Shaping a nanobody against an archaeal HNH endonuclease

The target, an archaeal HNH endonuclease: MSISLKQLEKAIKKSYCRESCHYKFLWDDKSLPDSAGHCRVVSLIVNDYFGGDILYSNVKGNPKWDHYWNRLDNGKEVDFTMDQFPKNVKFVKFKIISRKDVLSSKRTQKGYRILKKRLFKIL

The starting binder, a nanobody: QVQLQESGGGVVGPGGSLRLACAFSGRTSGFTILAWFRQTPGEERDFVAAIKTDTGKPSYGDFVEGRFTITRDNAKNTVNLQMNFLKPEDTADYYCAAIRFVNGILWYEYWGQGTQVTVSS

The site spans the target's helical Phe25 and Leu26, the nearby acids Asp28 and Asp29, and loops bearing Trp65, Phe85 and Pro86. The binder meets it with framework residues and its three variable loops, CDR1 to CDR3. Numbering runs sequentially along each chain and follows no antibody scheme. All structures here are modeled, so read every effect on binding as a prediction, not a measurement. Each variant mutates the working design, the best binder so far, and is compared with it.

Could Asn103→Gly give the binder a tighter hold on the target? Yes, a tighter hold is predicted. This CDR3 position gives up most of its contact with the target's Pro86, but the binder's Ile105 gains a backbone hydrogen bond to target Gln84. Glycine's flexibility may let the loop settle closer. Gly103 enters the working design.

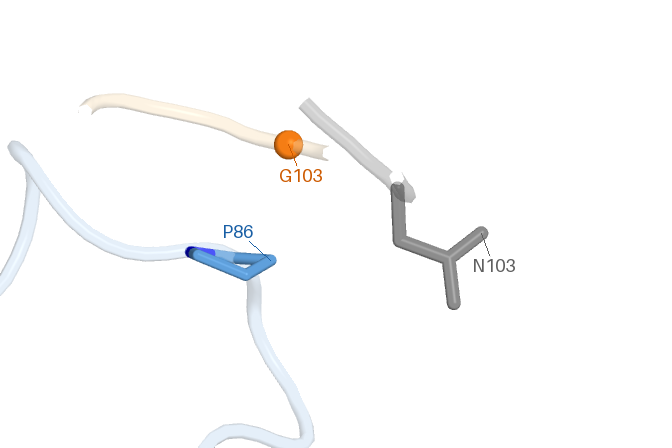
Asn103→Gly beside target Pro86, with the old side chain gray, the new one orange and target residues blue. Dashes in these pictures mark polar contacts in a single prediction; only those that persist from model to model count as bonds in the text.

Is the Gly104→Ala variant predicted to strengthen or weaken binding? To weaken it greatly. This CDR3 glycine only grazes the target's Leu32, Gln84 and Pro86, yet adding a methyl group leaves the binder without a reliable placement. Such light contacts do not explain the loss.

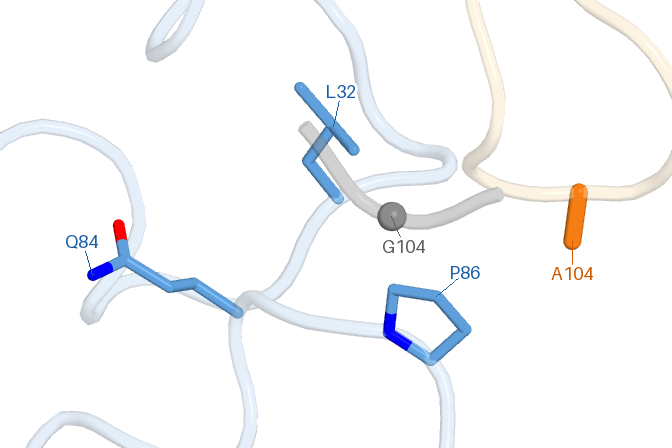
Gly104→Ala laid onto the earlier design's pose, with target Leu32, Gln84 and Pro86.

Quick check on Ser59→Arg with Leu106→Phe: gain, loss, or wash? A large predicted loss, with no dependable binding arrangement. In CDR2, Ser59 hydrogen-bonds to the target's Asp28; in CDR3, Leu106 rests against target Val59, Trp65, Phe85 and Pro86. Both replacements are bulkier, and either could be responsible.

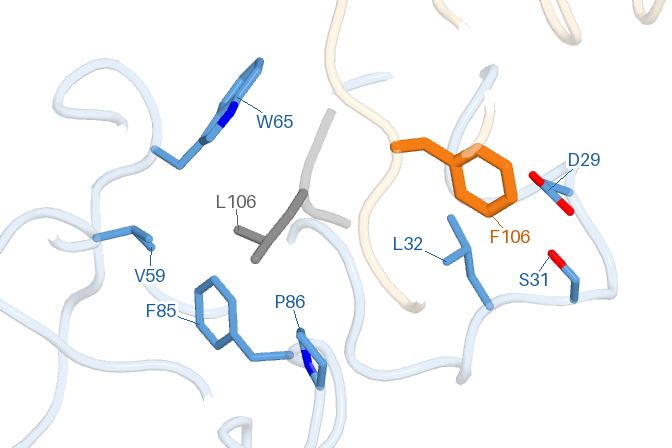
Leu106→Phe laid onto the earlier design's pose, near target Val59, Trp65, Phe85 and Pro86.

Could Gly103→Arg with Gly104→Ala tighten the hold? No, the modeled hold is far looser, and the binder's position becomes uncertain. Both glycines lie lightly against the target's Pro86. Since Ala104 alone already hurts this working design, we learn little about arginine.

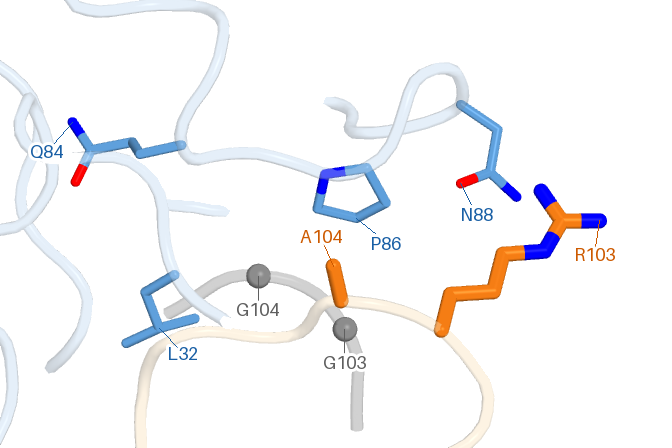
Gly103→Arg and Gly104→Ala with target Leu32, Gln84 and Pro86.

Should we expect Phe101→Tyr to strengthen or weaken binding? It is predicted to strengthen it. Phenylalanine at this CDR3 position contacts the target's Leu26. Tyrosine keeps that contact, adds Phe25 and Leu32, and hydrogen-bonds to Asp29. A ring tipped with a hydroxyl seems to suit a greasy patch with an acidic edge. Tyr101 is carried forward.

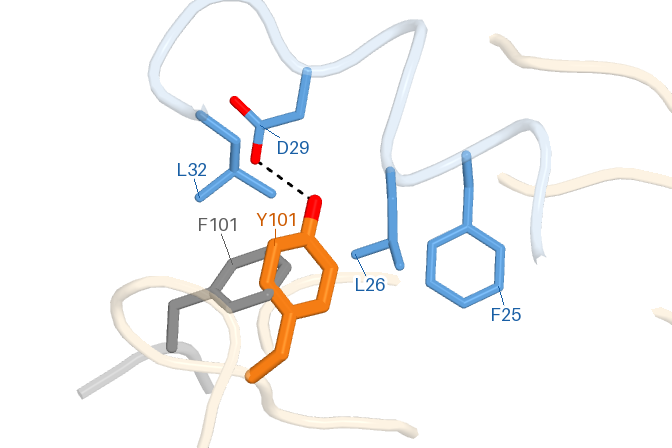
Phe101→Tyr with target Phe25, Leu26, Asp29 and Leu32.

Is Gly103→Tyr a gain, a loss, or a wash? A predicted wash. Where glycine skims the surface, tyrosine lies against the target's Trp65, Gln84, Phe85 and Pro86. The added contact may be offset by lost loop flexibility, and Gly103 stays.

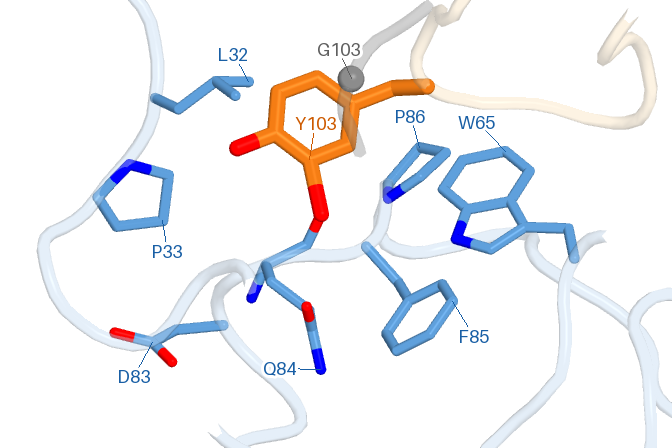
Gly103→Tyr with target Trp65, Gln84, Phe85 and Pro86.

Could Gly104→Trp with Ile105→Phe give a tighter hold? No, a looser one is predicted. Tryptophan reaches the target's Leu26, Ala36, Gly37 and Gln84, far more than glycine does. Next door, however, isoleucine contacts target Val59, Trp65 and Phe85, while phenylalanine retains only Trp65. Two adjacent rings may be more than the loop can seat well.

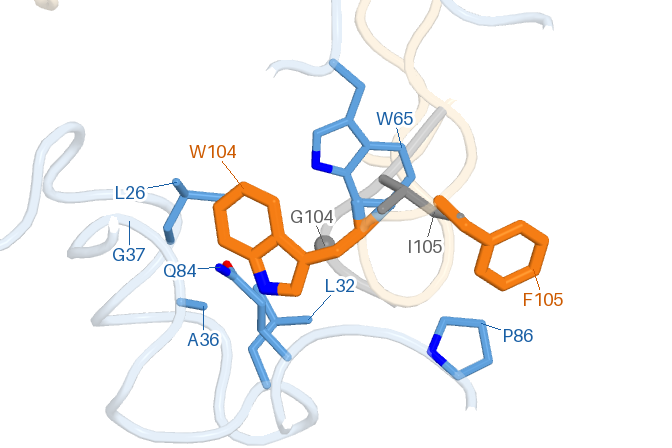
Gly104→Trp and Ile105→Phe with target Leu26, Ala36, Gly37, Trp65 and Gln84.

Does Lys52→Phe with Gly104→Ala strengthen or weaken predicted binding? It strengthens it. CDR2 position 52 trades a salt bridge with the target's Asp29 for a ring lying against Phe25, Asp28 and Asp29. Ala104 draws closer than glycine, its backbone hydrogen-bonding to target Trp65 and Gln84. Alanine's earlier failure came without Phe52 or Tyr101, so its effect apparently depends on the rest of the binder. Both mutations are kept, and the credit cannot be divided.

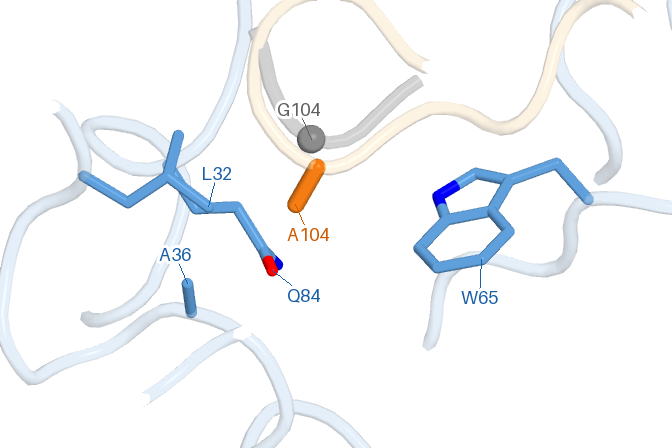
Gly104→Ala with target Leu32, Ala36, Trp65 and Gln84.

What about Tyr101→Leu with Ala104→Pro: gain, loss, or wash? A predicted loss. Leucine still meets the target's Phe25 and Leu26 but cannot hydrogen-bond to Asp29. Proline, which has no backbone NH, touches target Leu32, Gln84 and Phe85 but lacks alanine's backbone bonds. Either missing polar link could matter.

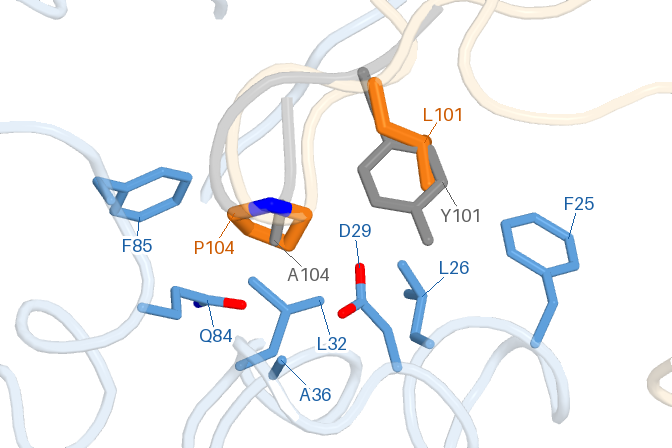
Tyr101→Leu and Ala104→Pro with target Phe25, Leu26, Asp29, Gln84 and Phe85.

Could Phe52→Gln with Ser59→Gly tighten the hold? No, the computed hold is looser. Gln52 only brushes the target's Asp28 and Asp29, and Gly59 has no hydroxyl to offer Asp28. Both lose contact with target Phe25, which probably leaves CDR2 poorly anchored.

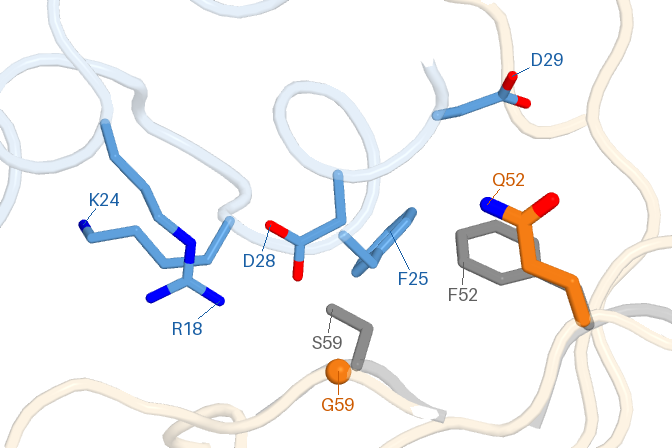
Phe52→Gln and Ser59→Gly with target Phe25, Asp28 and Asp29.

Is the Ser59→Asp variant predicted to strengthen or weaken binding? To weaken it sharply, with no trustworthy fit emerging. Serine donates a hydrogen bond to the target's Asp28. Aspartate would remove that donor and set one negative charge beside another, a likely source of repulsion.

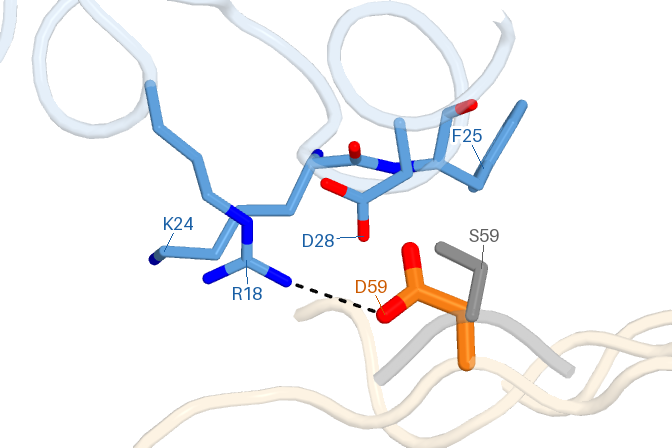
Ser59→Asp with target Arg18, Lys24, Phe25 and Asp28.

Does Phe52→Val come out as a gain, a loss, or a wash? A large predicted loss. The ring spans the target's Phe25, Asp28 and Asp29, whereas valine makes no consistent contact. Being hydrophobic is apparently not enough without the reach.

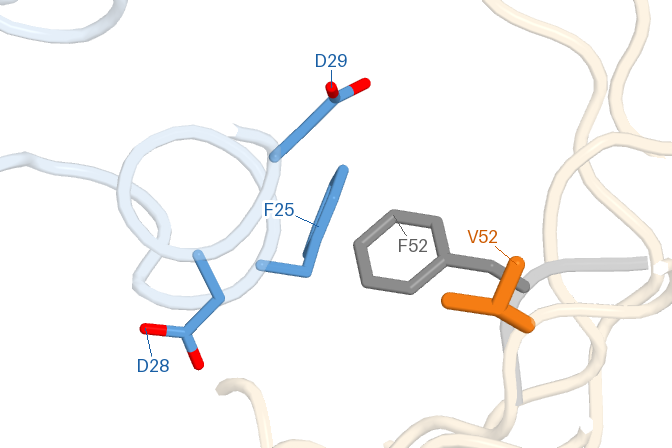
Phe52→Val with target Phe25, Asp28 and Asp29.

Could Phe52→Tyr with Tyr101→His give a tighter hold? No, the predicted hold is much looser, and the binder cannot be placed with confidence. Both original rings contact the target's Phe25 and Asp29. The extra hydroxyl at 52 may not fit, or the smaller, more polar histidine may cover the patch poorly.

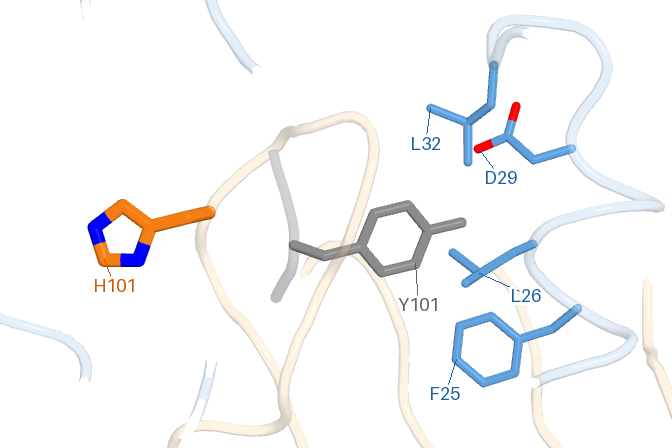
Tyr101→His with target Phe25, Leu26, Asp29 and Leu32.

Is Tyr101→Trp with Leu106→Ile expected to strengthen or weaken binding? To strengthen it. Tryptophan keeps tyrosine's contacts, including the hydrogen bond to the target's Asp29, which its ring NH can supply, and also reaches Leu32. Isoleucine keeps leucine's contact with target Trp65 and its backbone bond to Asn62, and adds Phe25. Both join the working design.

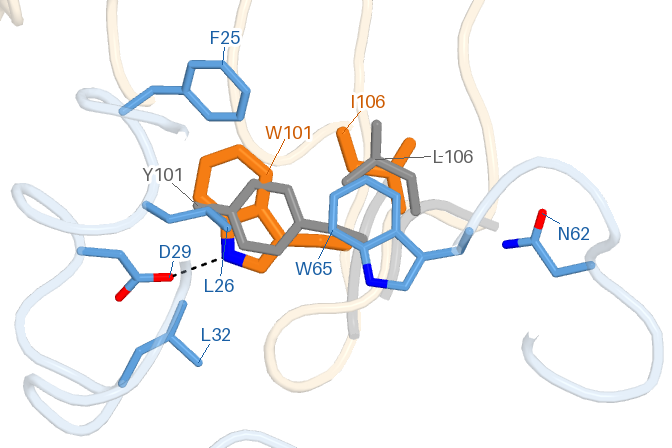
Tyr101→Trp and Leu106→Ile with target Phe25, Leu26, Asp29, Leu32, Asn62 and Trp65.

Quick check on Ser59→Thr with Ile106→Pro: gain, loss, or wash? A large predicted loss. Threonine preserves the hydrogen bond to the target's Asp28 and adds one to Arg18. Proline retains target Asn62 and Trp65 but loses Phe25. These modest shifts hardly explain the drop, though proline may strain CDR3.

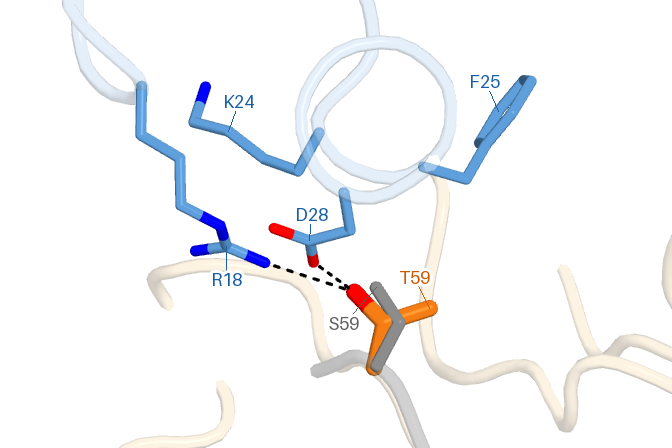
Ser59→Thr with target Arg18, Lys24, Phe25 and Asp28.

Could Ser59→Ile with Ala104→Trp tighten the hold? No, a far looser hold is predicted, without a credible docked position. Isoleucine cannot replace serine's hydrogen bond to the target's Asp28, and tryptophan may crowd the spot where alanine nestles against target Ala36 and Gln84.

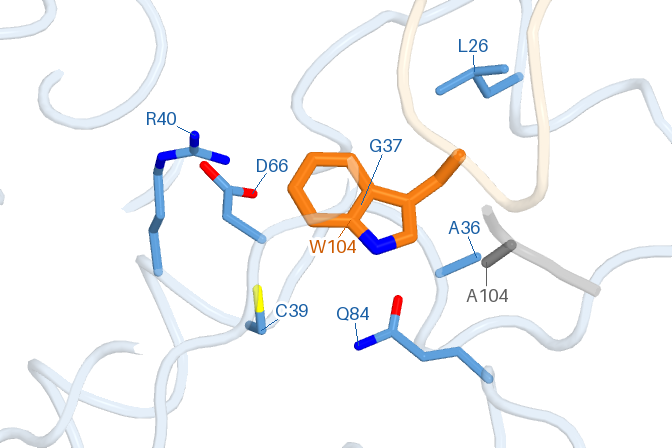
Ala104→Trp with target Leu26, Ala36, Gly37 and Gln84.

Is the Ile106→Leu variant predicted to strengthen or weaken binding? Neither; predicted binding stays about the same. Leucine matches isoleucine's contacts with the target's Phe25, Asn62 and Trp65 and adds Leu26. Ile106 stays, but this reversal suggests that Trp101 supplies most of the gain from their joint introduction.

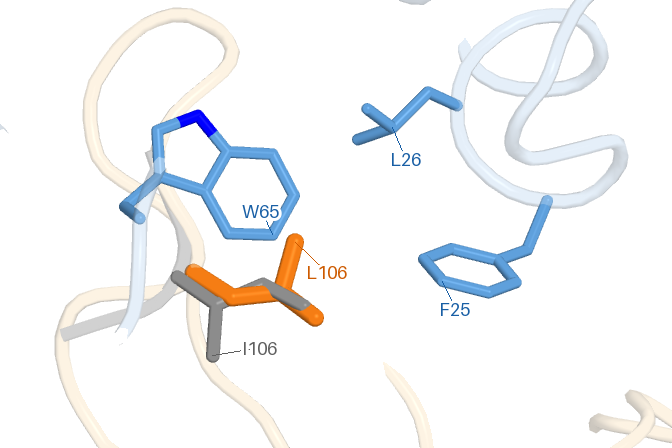
Ile106→Leu with target Phe25, Leu26 and Trp65.

Is Ser59→Arg with Gly103→Ser a gain, a loss, or a wash? A large predicted loss, leaving the binder's placement unresolved. Arginine might seem a natural partner for the target's Asp28, but it is much longer than serine and could approach the positive target Arg18 and Lys24. Ser103 may also stiffen the loop near target Pro86, so the cause remains open.

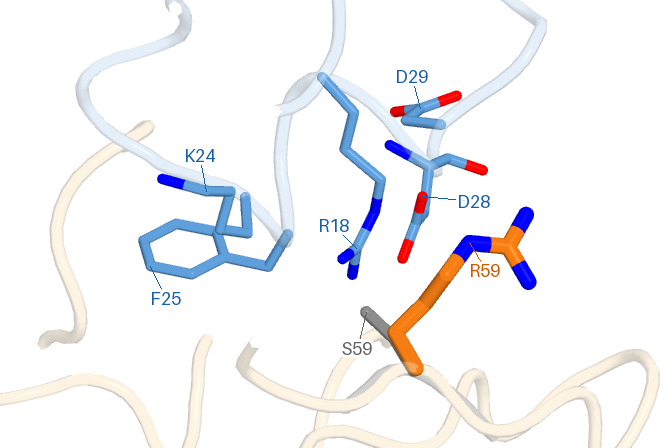
Ser59→Arg laid onto the earlier design's pose, with target Arg18, Lys24, Phe25, Asp28 and Asp29.

The best design overall carries Lys52→Phe, Phe101→Trp, Asn103→Gly, Gly104→Ala and Leu106→Ile. It is predicted to bind far better than the start, with a confidently modeled interface.

Its sequence: QVQLQESGGGVVGPGGSLRLACAFSGRTSGFTILAWFRQTPGEERDFVAAIFTDTGKPSYGDFVEGRFTITRDNAKNTVNLQMNFLKPEDTADYYCAAIRWVGAIIWYEYWGQGTQVTVSS

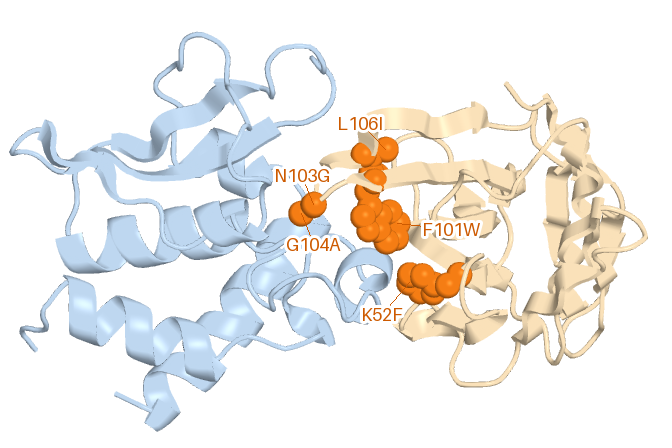
The whole final complex, with the target pale blue, the binder pale orange and side chains that differ from the start as orange spheres.

So what does this target want? The predictions favor surrounding its Phe25 with hydrophobic side chains, here the binder's Ile33, Phe37, Phe47, Trp101 and Ile106. Binder position 101 does best with a large ring that covers target Leu26 and Leu32 while donating a hydrogen bond to Asp29. Position 52 favors phenylalanine's reach, and 59 a small serine bonded to target Asp28. Every variant replacing that serine fares worse, although only aspartate is tested alone.

Along CDR3, the predictions favor glycine at 103, with tyrosine tolerated. Alanine suits 104 in the company of Phe52 and Tyr101 or Trp101, its backbone bonding to target Trp65 and Gln84. Isoleucine at 105 and isoleucine or leucine at 106 rest against target Trp65. The unmutated framework adds salt bridges, from Glu43 to target Lys106 and from Asp62 to target Arg18 and Lys24.

The models argue against an acid at binder position 59 or a short side chain at 52 and, less certainly because the mutations come in pairs, against proline at 104 or 106 and bulky rings at 104 to 106. Extra contact alone does not guarantee a better predicted fit.